Shaping a minibinder for futalosine hydrolase

The binder covers a patch of futalosine hydrolase, from a Chitinophagaceae bacterium, made up of a helix, the exposed edge of a β-strand and the turn between them. It starts as a 63-residue design that lays one of its own strands along that edge. Every structure and binding outcome here is computed, and none has been measured.

Target sequence: MNILLVSATEFEIAPFRDHFINNPGEYPGISLTFLKTGVGLVATAIRLTKELSVSNPELLIQAGIAGTFDNNTQLGTVYRVNRDRIADLGVEEEGTWKDVFDLNLADQDAPPFLNGWLNENDSVKFFAGIPSASAISVNEITTRRERIQQLVAAYDPVLESMEGAAFHEVAMEFRLPFVQIRAVSNYIGERNKANWKMKDAINNLNEALKTEIALIASGQKDKI

Starting binder: MVFEDKDGDKLVYDEAKGLIRIISKDGDLLMEIVQDDGVIRVIRHKNFKISSELYKIIMEILS

Predicted complex (target, then binder):
């Protein structure tokens, strides 16, 4: 099975990458391509499209960290993202946020969109042992209390990343099976990075990758 | 570059292609790693256990 593992940065997936290279016997029948896209929606869309134009993976996995809007979520929790959208493509007028779909500059139901959302592929059954959550994607990390309230009211998101919507949109355009996973590093609005759990988030993310890729490898062995 | 570990397994690095090959003492191609422009492809041809010597060299090349 040929898998494309996509991340914004090397450090987010380096523990799993190094483990995979050092333990080839644990992953029979698995080939991995590690794509570092850089941070952000544009970098993700460009680099992923370029790679998919020259390769033919059977499964796309995006892995990274995220902030959460849910103060009840334990930092370090790994989620499967069940839907994503760009949350900062639009206009704010007198405190009212309107996105490109509200403005009729795009069709919220033109494929791959459904009600403005880029939904997960229902046929993909990977990472079933971890909880799912909705996410939004932004070019500007959300910090202001008023903006947090606008985004919660508009989209009821659990997670925020800078890449997820681009990954979903490109994967759906190429009609490839895909899954996005995110480990929670911080609460949205917290700017004191001493309160972030970056180390725990990266560790838990990479443990989830080790576990699931091994399960995928086991399923491929059973087909022989 | 060519490096042979204590078990006779070899690492062959073609820097121009960004290609690392791991070859068994018996001449079998075990694994290929291709690094190019933010992409690392890991192609495993056979199951094997990599030595710490070869692993350290791979990590230095990929860094």
């Amino acid at each position: 099975m040929n898998i494309l593992l996509v991340s914004a940065t090397e450090f987010e997936i380096a523990p799993f990458r190094d483990h995979f290279i050092n333990n080839p016997g644990e992953y029979p029948g698995i080939s991995l391509t590690f794509l570092k896209t850089g941070v952000g929606l544009v970098a993700t869309a460009i680099r992923l499209t370029k790679e998919l134009s020259v390769s033919n993976p059977e499964l796309l996995i995006q892995a990274g960290i995220a902030g959460t809007f849910d103060n009840n979520t334990q930092l370090g929790t790994v989620y499967r993202v069940n839907r994503d959208r760009i949350a900062d493509l639009g206009v704010e007028e007198e405190g009212t946020w309107k996105d490109v779909f509200d403005l009729n500059l795009a069709d919220q139901d033109a494929p791959p969109f459904l009600n403005g959302w880029l939904n997960e592929n229902d046929s993909v059954k990977f990472f079933a042992g971890i909880p799912s959550a909705s996410a939004i994607s932004v070019n500007e990390i959300t910090t202001r209390r008023e903006r947090i309230q606008q985004l919660v009211a508009a989209y009821d998101p659990v997670l925020e990343s800078m890449e997820g919507a681009a990954f979903h949109e490109v994967a759906m355009e190429f009609r490839l099976p895909f899954v996005q996973i995110r480990a929670v590093s911080n609460y949205i609005g917290e700017r004191n990075k001493a309160n972030w759990k970056m180390k725990d988030a990266i560790n838990n993310l990479n443990e989830a990758l080790k576990t699931e890729i091994a399960l995928i490898a086991s399923g491929q062995k059973d087909k022989i | 570059m060519v490096f042979e570990d204590k078990d006779g397994d070899k690492l062959v690095y073609d820097e121009a292609k960004g290609l690392i090959r791991i070859i068994s003492k018996d001449g079998d191609l075990l694994m290929e790693i291709v690094q190019d422009d933010g992409v690392i492809r890991v192609i495993r041809h056979k199951n094997f256990k990599i030595s710490s010597e070869l692993y350290k060299i791979i990590m230095e090349i990929l860094s």

Each mutant is made from the running best and compared with it. Substitutions are always in the binder.

1. True or false: I50Q, at a loop residue resting against target N22, changes predicted binding very little? False; it improves. Glutamine keeps that contact, reaches target P24 and hydrogen-bonds to the backbone of target I21, while binder F48 gains a backbone bond with target G25. The amide probably helps by pairing with backbone that isoleucine cannot satisfy. I50Q is carried forward.

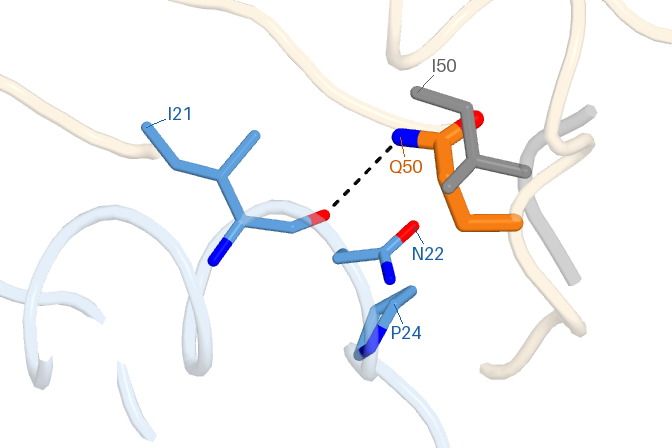
I50Q near target I21, N22 and P24, with the old side chain gray, the new one orange and target residues blue. Here and below, any dashes link polar atoms that lie close in one sampled model; the text counts only contacts that most of the models share.

2. Does M31L, which replaces a strand methionine touching target P24, reduce the predicted affinity? Yes, sharply. Leucine finds no lasting contact, and despite small gains elsewhere, binder V42 loses target I21 and binder R44 loses target P24 and Y27. Methionine's longer, unbranched chain may fit this space better.

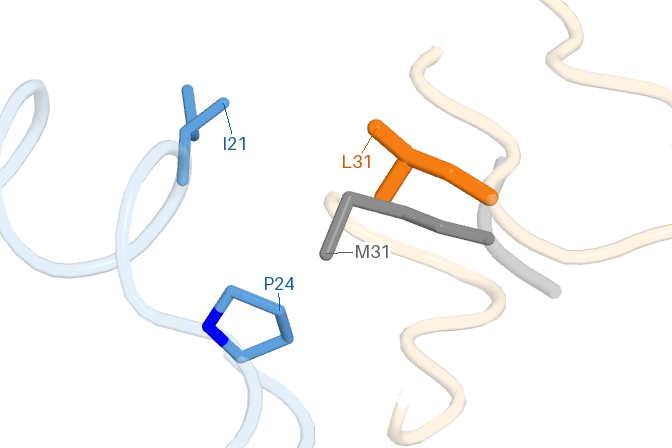
M31L beside target I21 and P24.

3. Binder I40 pairs its backbone with target F34 and leans on that residue. Is I40N deleterious to predicted binding? Yes, severely, and the mutant cannot be placed on the target with confidence. Asparagine is polar and a poor strand former, so it may unsettle the pairing.

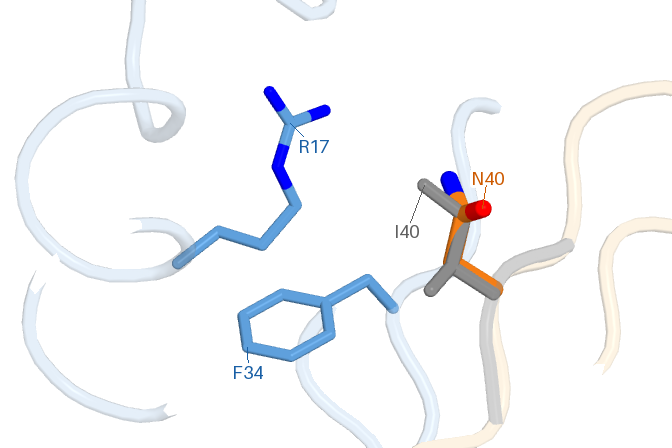
I40N with target R17 and F34.

4. Binder V42 nestles among target F20, I21 and F34 and pairs with the backbone of target L32. Does V42K strengthen modelled binding? No, it gets weaker. The binder adopts another pose, where lysine touches target T33 and forms a salt bridge with target E51. The hydrophobic cluster probably cannot accommodate a charge.

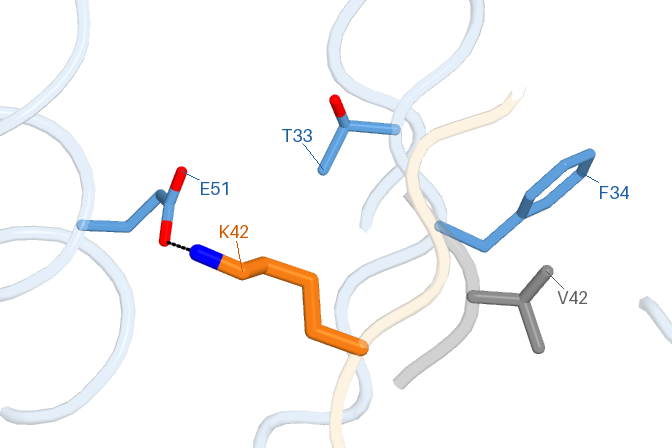
V42K near target T33, F34 and E51, with the old binder laid onto the new pose.

5. Does Y55K, at a helix position lying against target I21 and N22, render the binder less effective in the prediction? No, more effective. Lysine stays against target N22 and hydrogen-bonds to its backbone. Binder R44 gains target I30 and binder M59 gains target N22, although binder I58 loses target I21. The new bond may explain the improvement, without implying that the site needs a charge. Y55K is kept.

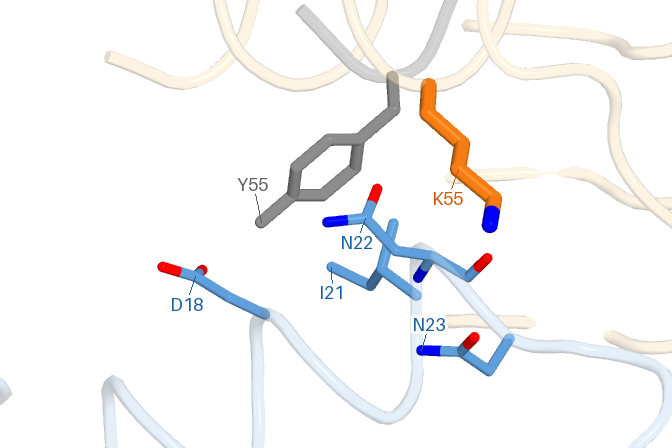
Y55K with target D18, I21, N22 and N23.

6. Binder V39 only grazes the target, V42 sits in its hydrophobic cluster, and F48 contacts target P24 and G25. Are V39L, V42R and F48L together predicted to help or hurt? They hurt badly, leaving no reliable pose. Arginine at 42 is a suspect, given the lysine result, but its effect is not isolated.

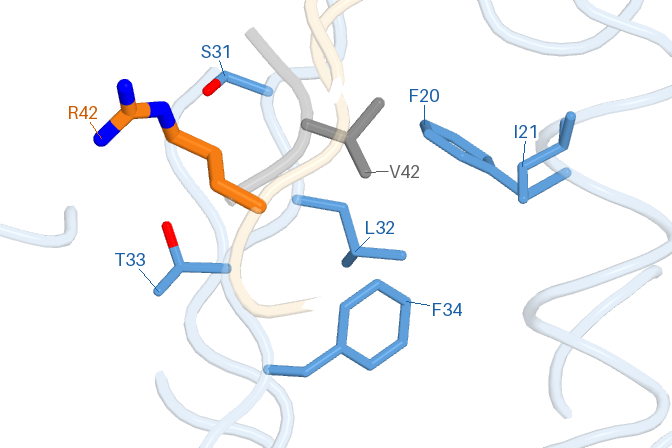
V42R amid target F20, I21, S31, L32, T33 and F34.

7. Binder R44 contacts target P24, Y27, I30 and S31, binder N47 contacts target P28 and G29, and binder K55 bonds to target N22. True or false: R44P, N47P and K55F together change predicted binding very little? False; it improves greatly. P44 settles against target F20 and P24, P47 skims target G25, and F55 covers target D18, I21 and N22. Binder M31 and I33 also close on target I21, while a few contacts elsewhere lapse. Better burial of the target helix and a stiffer binder loop could both contribute, though no single substitution can be credited. All three are carried forward.

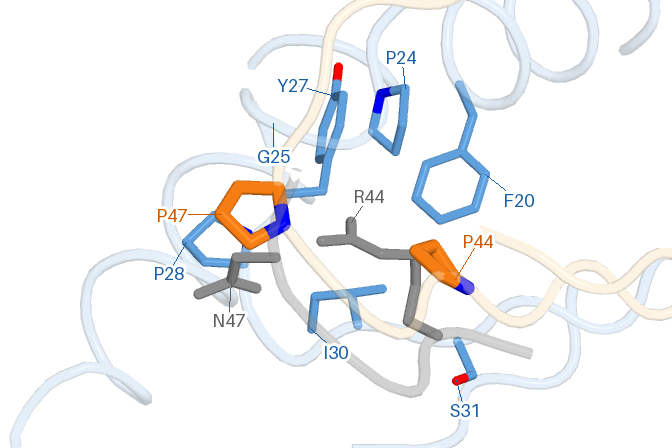
R44P and N47P near target F20, P24, G25, Y27, P28, I30 and S31.

8. Binder M31 now touches target I21 and P24. Does M31W reduce the predicted affinity? Yes, by a wide margin. Tryptophan keeps both contacts and adds target F20, and binder I40 and P44 gain contacts too. However, binder I33 loses target I21, and binder V42 loses target I21 and F34. The bulky ring seems to crowd out its neighbors.

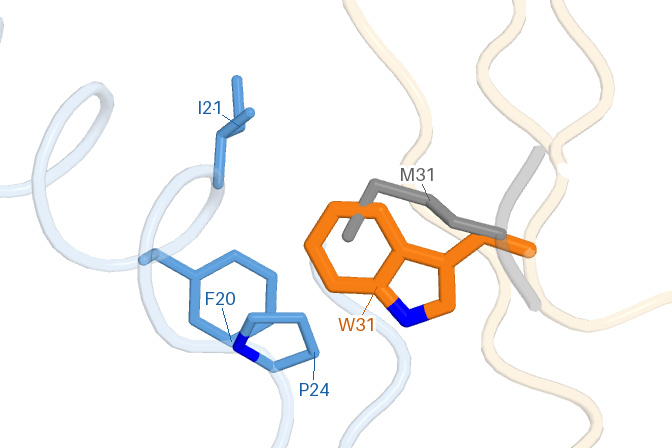
M31W beside target F20, I21 and P24.

9. Binder V42 fills the hydrophobic cluster, K49 hydrogen-bonds to target N23, and M59 lies against target D18 and I21. Is combining V42A, K49R and M59T deleterious to modelled binding? Yes, strongly. R49 preserves the bond, but A42 loses target I21 and F34, and T59 has no stable contact. The two shorter side chains probably leave gaps around target I21, though the blame cannot be divided.

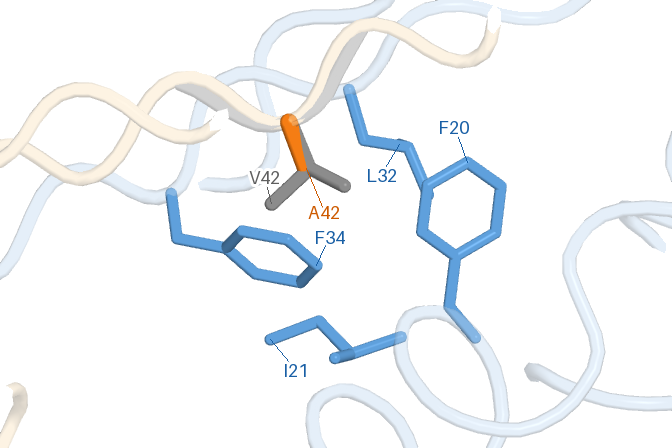
V42A with target F20, I21, L32 and F34.

10. Binder I40 now holds target F34 through its backbone alone. Does I40V strengthen predicted binding? No, it stays about the same. Valine keeps the pairing and is likewise hydrophobic and suited to strands, so the missing methyl group appears dispensable. The running best is unchanged.

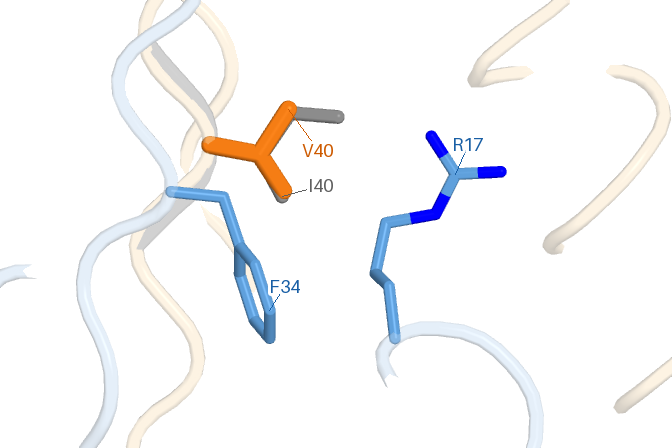
I40V near target R17 and F34.

11. Binder V39 brushes the target strand, I40 pairs with target F34, and F55 covers target D18, I21 and N22. Do V39A, I40L and F55L render the binder less effective in the prediction? Yes, less effective. A39 remains peripheral and L40 adds target R17, but L55 keeps only target N22. Binder F48 and Q50 also lose their bonds to the backbones of target G25 and I21, respectively. Reduced coverage of the helix is a plausible cause, untested on its own.

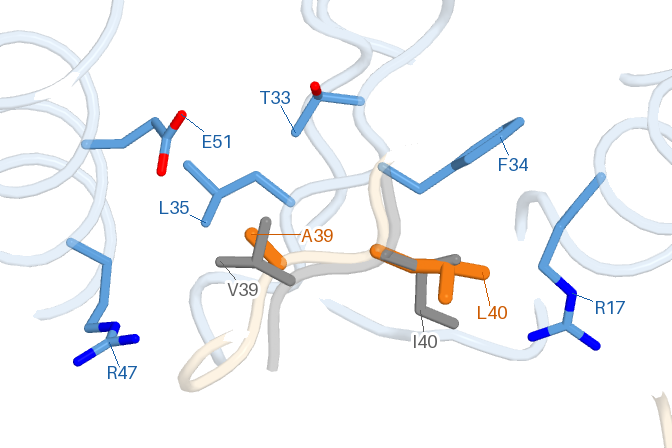
I40L and V39A with target R17, T33, F34, L35, R47 and E51.

12. Binder R41 touches target T33 and forms a salt bridge with target E51, binder P47 skims target G25, and binder Q50 bonds to target I21 and N22. Are R41H, P47T and Q50N predicted to help or hurt? They hurt a great deal. H41 hydrogen-bonds to target T33 but loses the salt bridge, and T47 rests on target G25. N50 keeps both bonds with less contact against target N22, and binder K49 releases target N23. The lost charge pair and a looser loop may both matter.

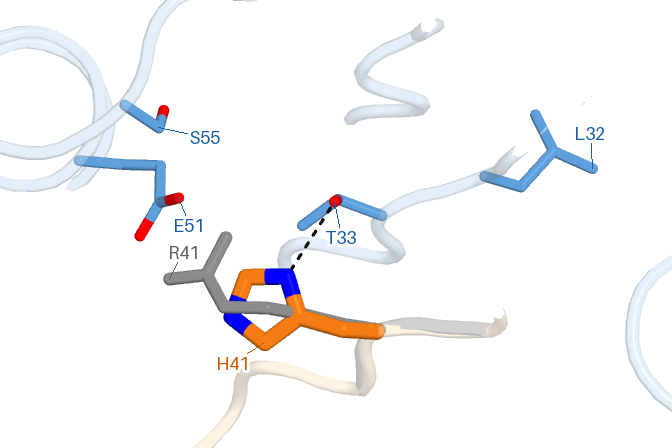
R41H near target L32, T33, E51 and S55.

13. True or false: I40M, at the residue paired with the backbone of target F34, changes predicted binding very little? True. Methionine maintains the pairing and reaches target R17 without evident benefit. This position seems to tolerate several hydrophobic shapes. The running best keeps isoleucine.

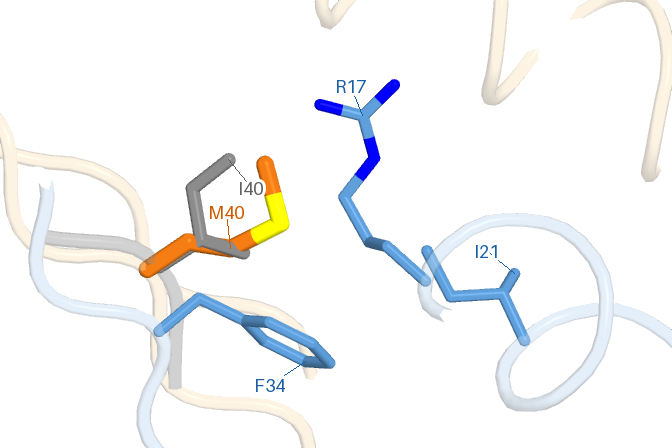
I40M with target R17, I21 and F34.

14. Binder I43 scarcely meets target S31, binder K49 bonds to target N23, and binder F55 spans target D18, I21 and N22. Do I43F, K49H and F55D reduce the predicted affinity? Yes, they do. F43 leans on target S31 and binder Q50 gains contacts, but H49 loses its hold and D55 retains only target N22. Binder M31 and I33 also part from target I21. Aspartate may cover that residue poorly and repel target D18, although the other substitutions could share responsibility.

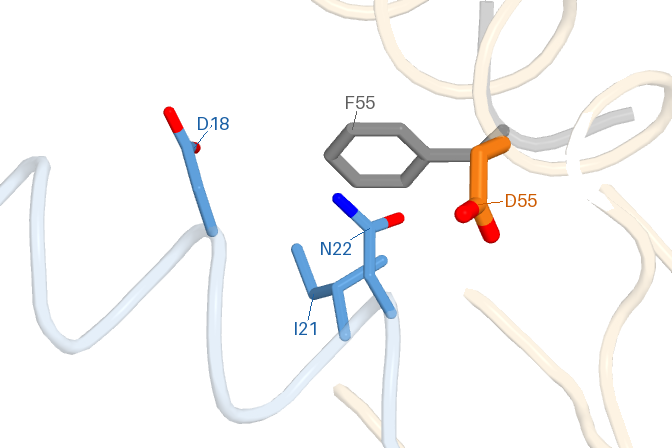
F55D beside target D18, I21 and N22.

15. Is L62R, at a helix residue that only just reaches target I21, deleterious to modelled binding? Yes, it is. Arginine forms a salt bridge with target E10 but also presses against the positively charged target R17. That repulsion may outweigh the new attraction.

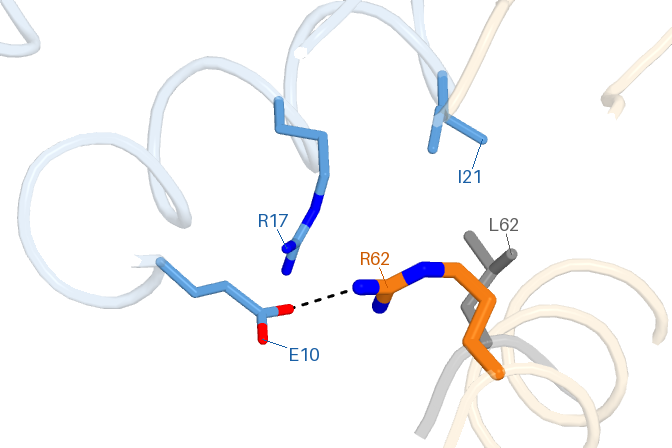
L62R near target E10, R17 and I21.

16. Binder F48 rests on target P24 and shares a backbone bond with target G25. Does F48M strengthen predicted binding? No, it gets much weaker. Methionine still touches target P24, but the backbone bond disappears. Binder Q50 gains a bond to target N23 as binder K49 loses one, while binder M31 and P44 lose target I21 and P24, respectively. The rigid aromatic ring probably keeps this loop in position.

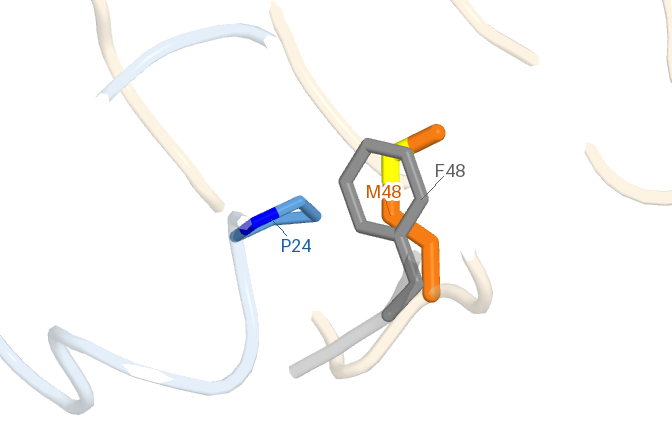
F48M beside target P24.

The best design overall is mutant 7, which differs from the start by R44P, N47P, I50Q and Y55F. It is predicted to bind far better, with a confidently modelled interface.

Final binder: MVFEDKDGDKLVYDEAKGLIRIISKDGDLLMEIVQDDGVIRVIPHKPFKQSSELFKIIMEILS

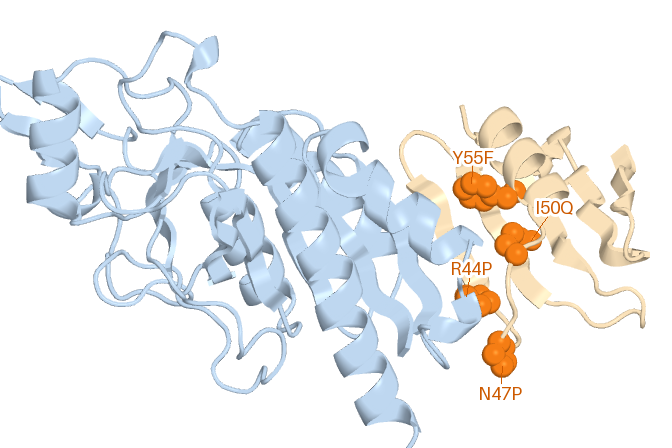
The whole final complex, with the target pale blue, the binder pale orange and side chains that differ from the start as orange spheres.

The predictions favor a binder strand that pairs with target L32, F34 and K36 through binder positions 42, 40 and 38. Position 42 suits a compact hydrophobe such as valine, while 40 accepts isoleucine, valine or methionine. Alongside, binder D37 and R41 form salt bridges with target R47 and E51.

Around target F20, I21 and P24, the predictions favor close nonpolar coverage, with methionine at binder 31 and phenylalanine at 48, supported by binder I33, I58 and M59. Binder P44, P47 and F55 are favored as a set. Binder Q50 and K49 supply hydrogen bonds near the end of the target helix.

The substitutions to avoid, by these predictions, are a positive charge at binder 42, asparagine at 40, leucine or tryptophan at 31, methionine at 48 and arginine at 62. An added contact or salt bridge appears to be worth little if it disturbs the hydrophobic center or brings like charges together.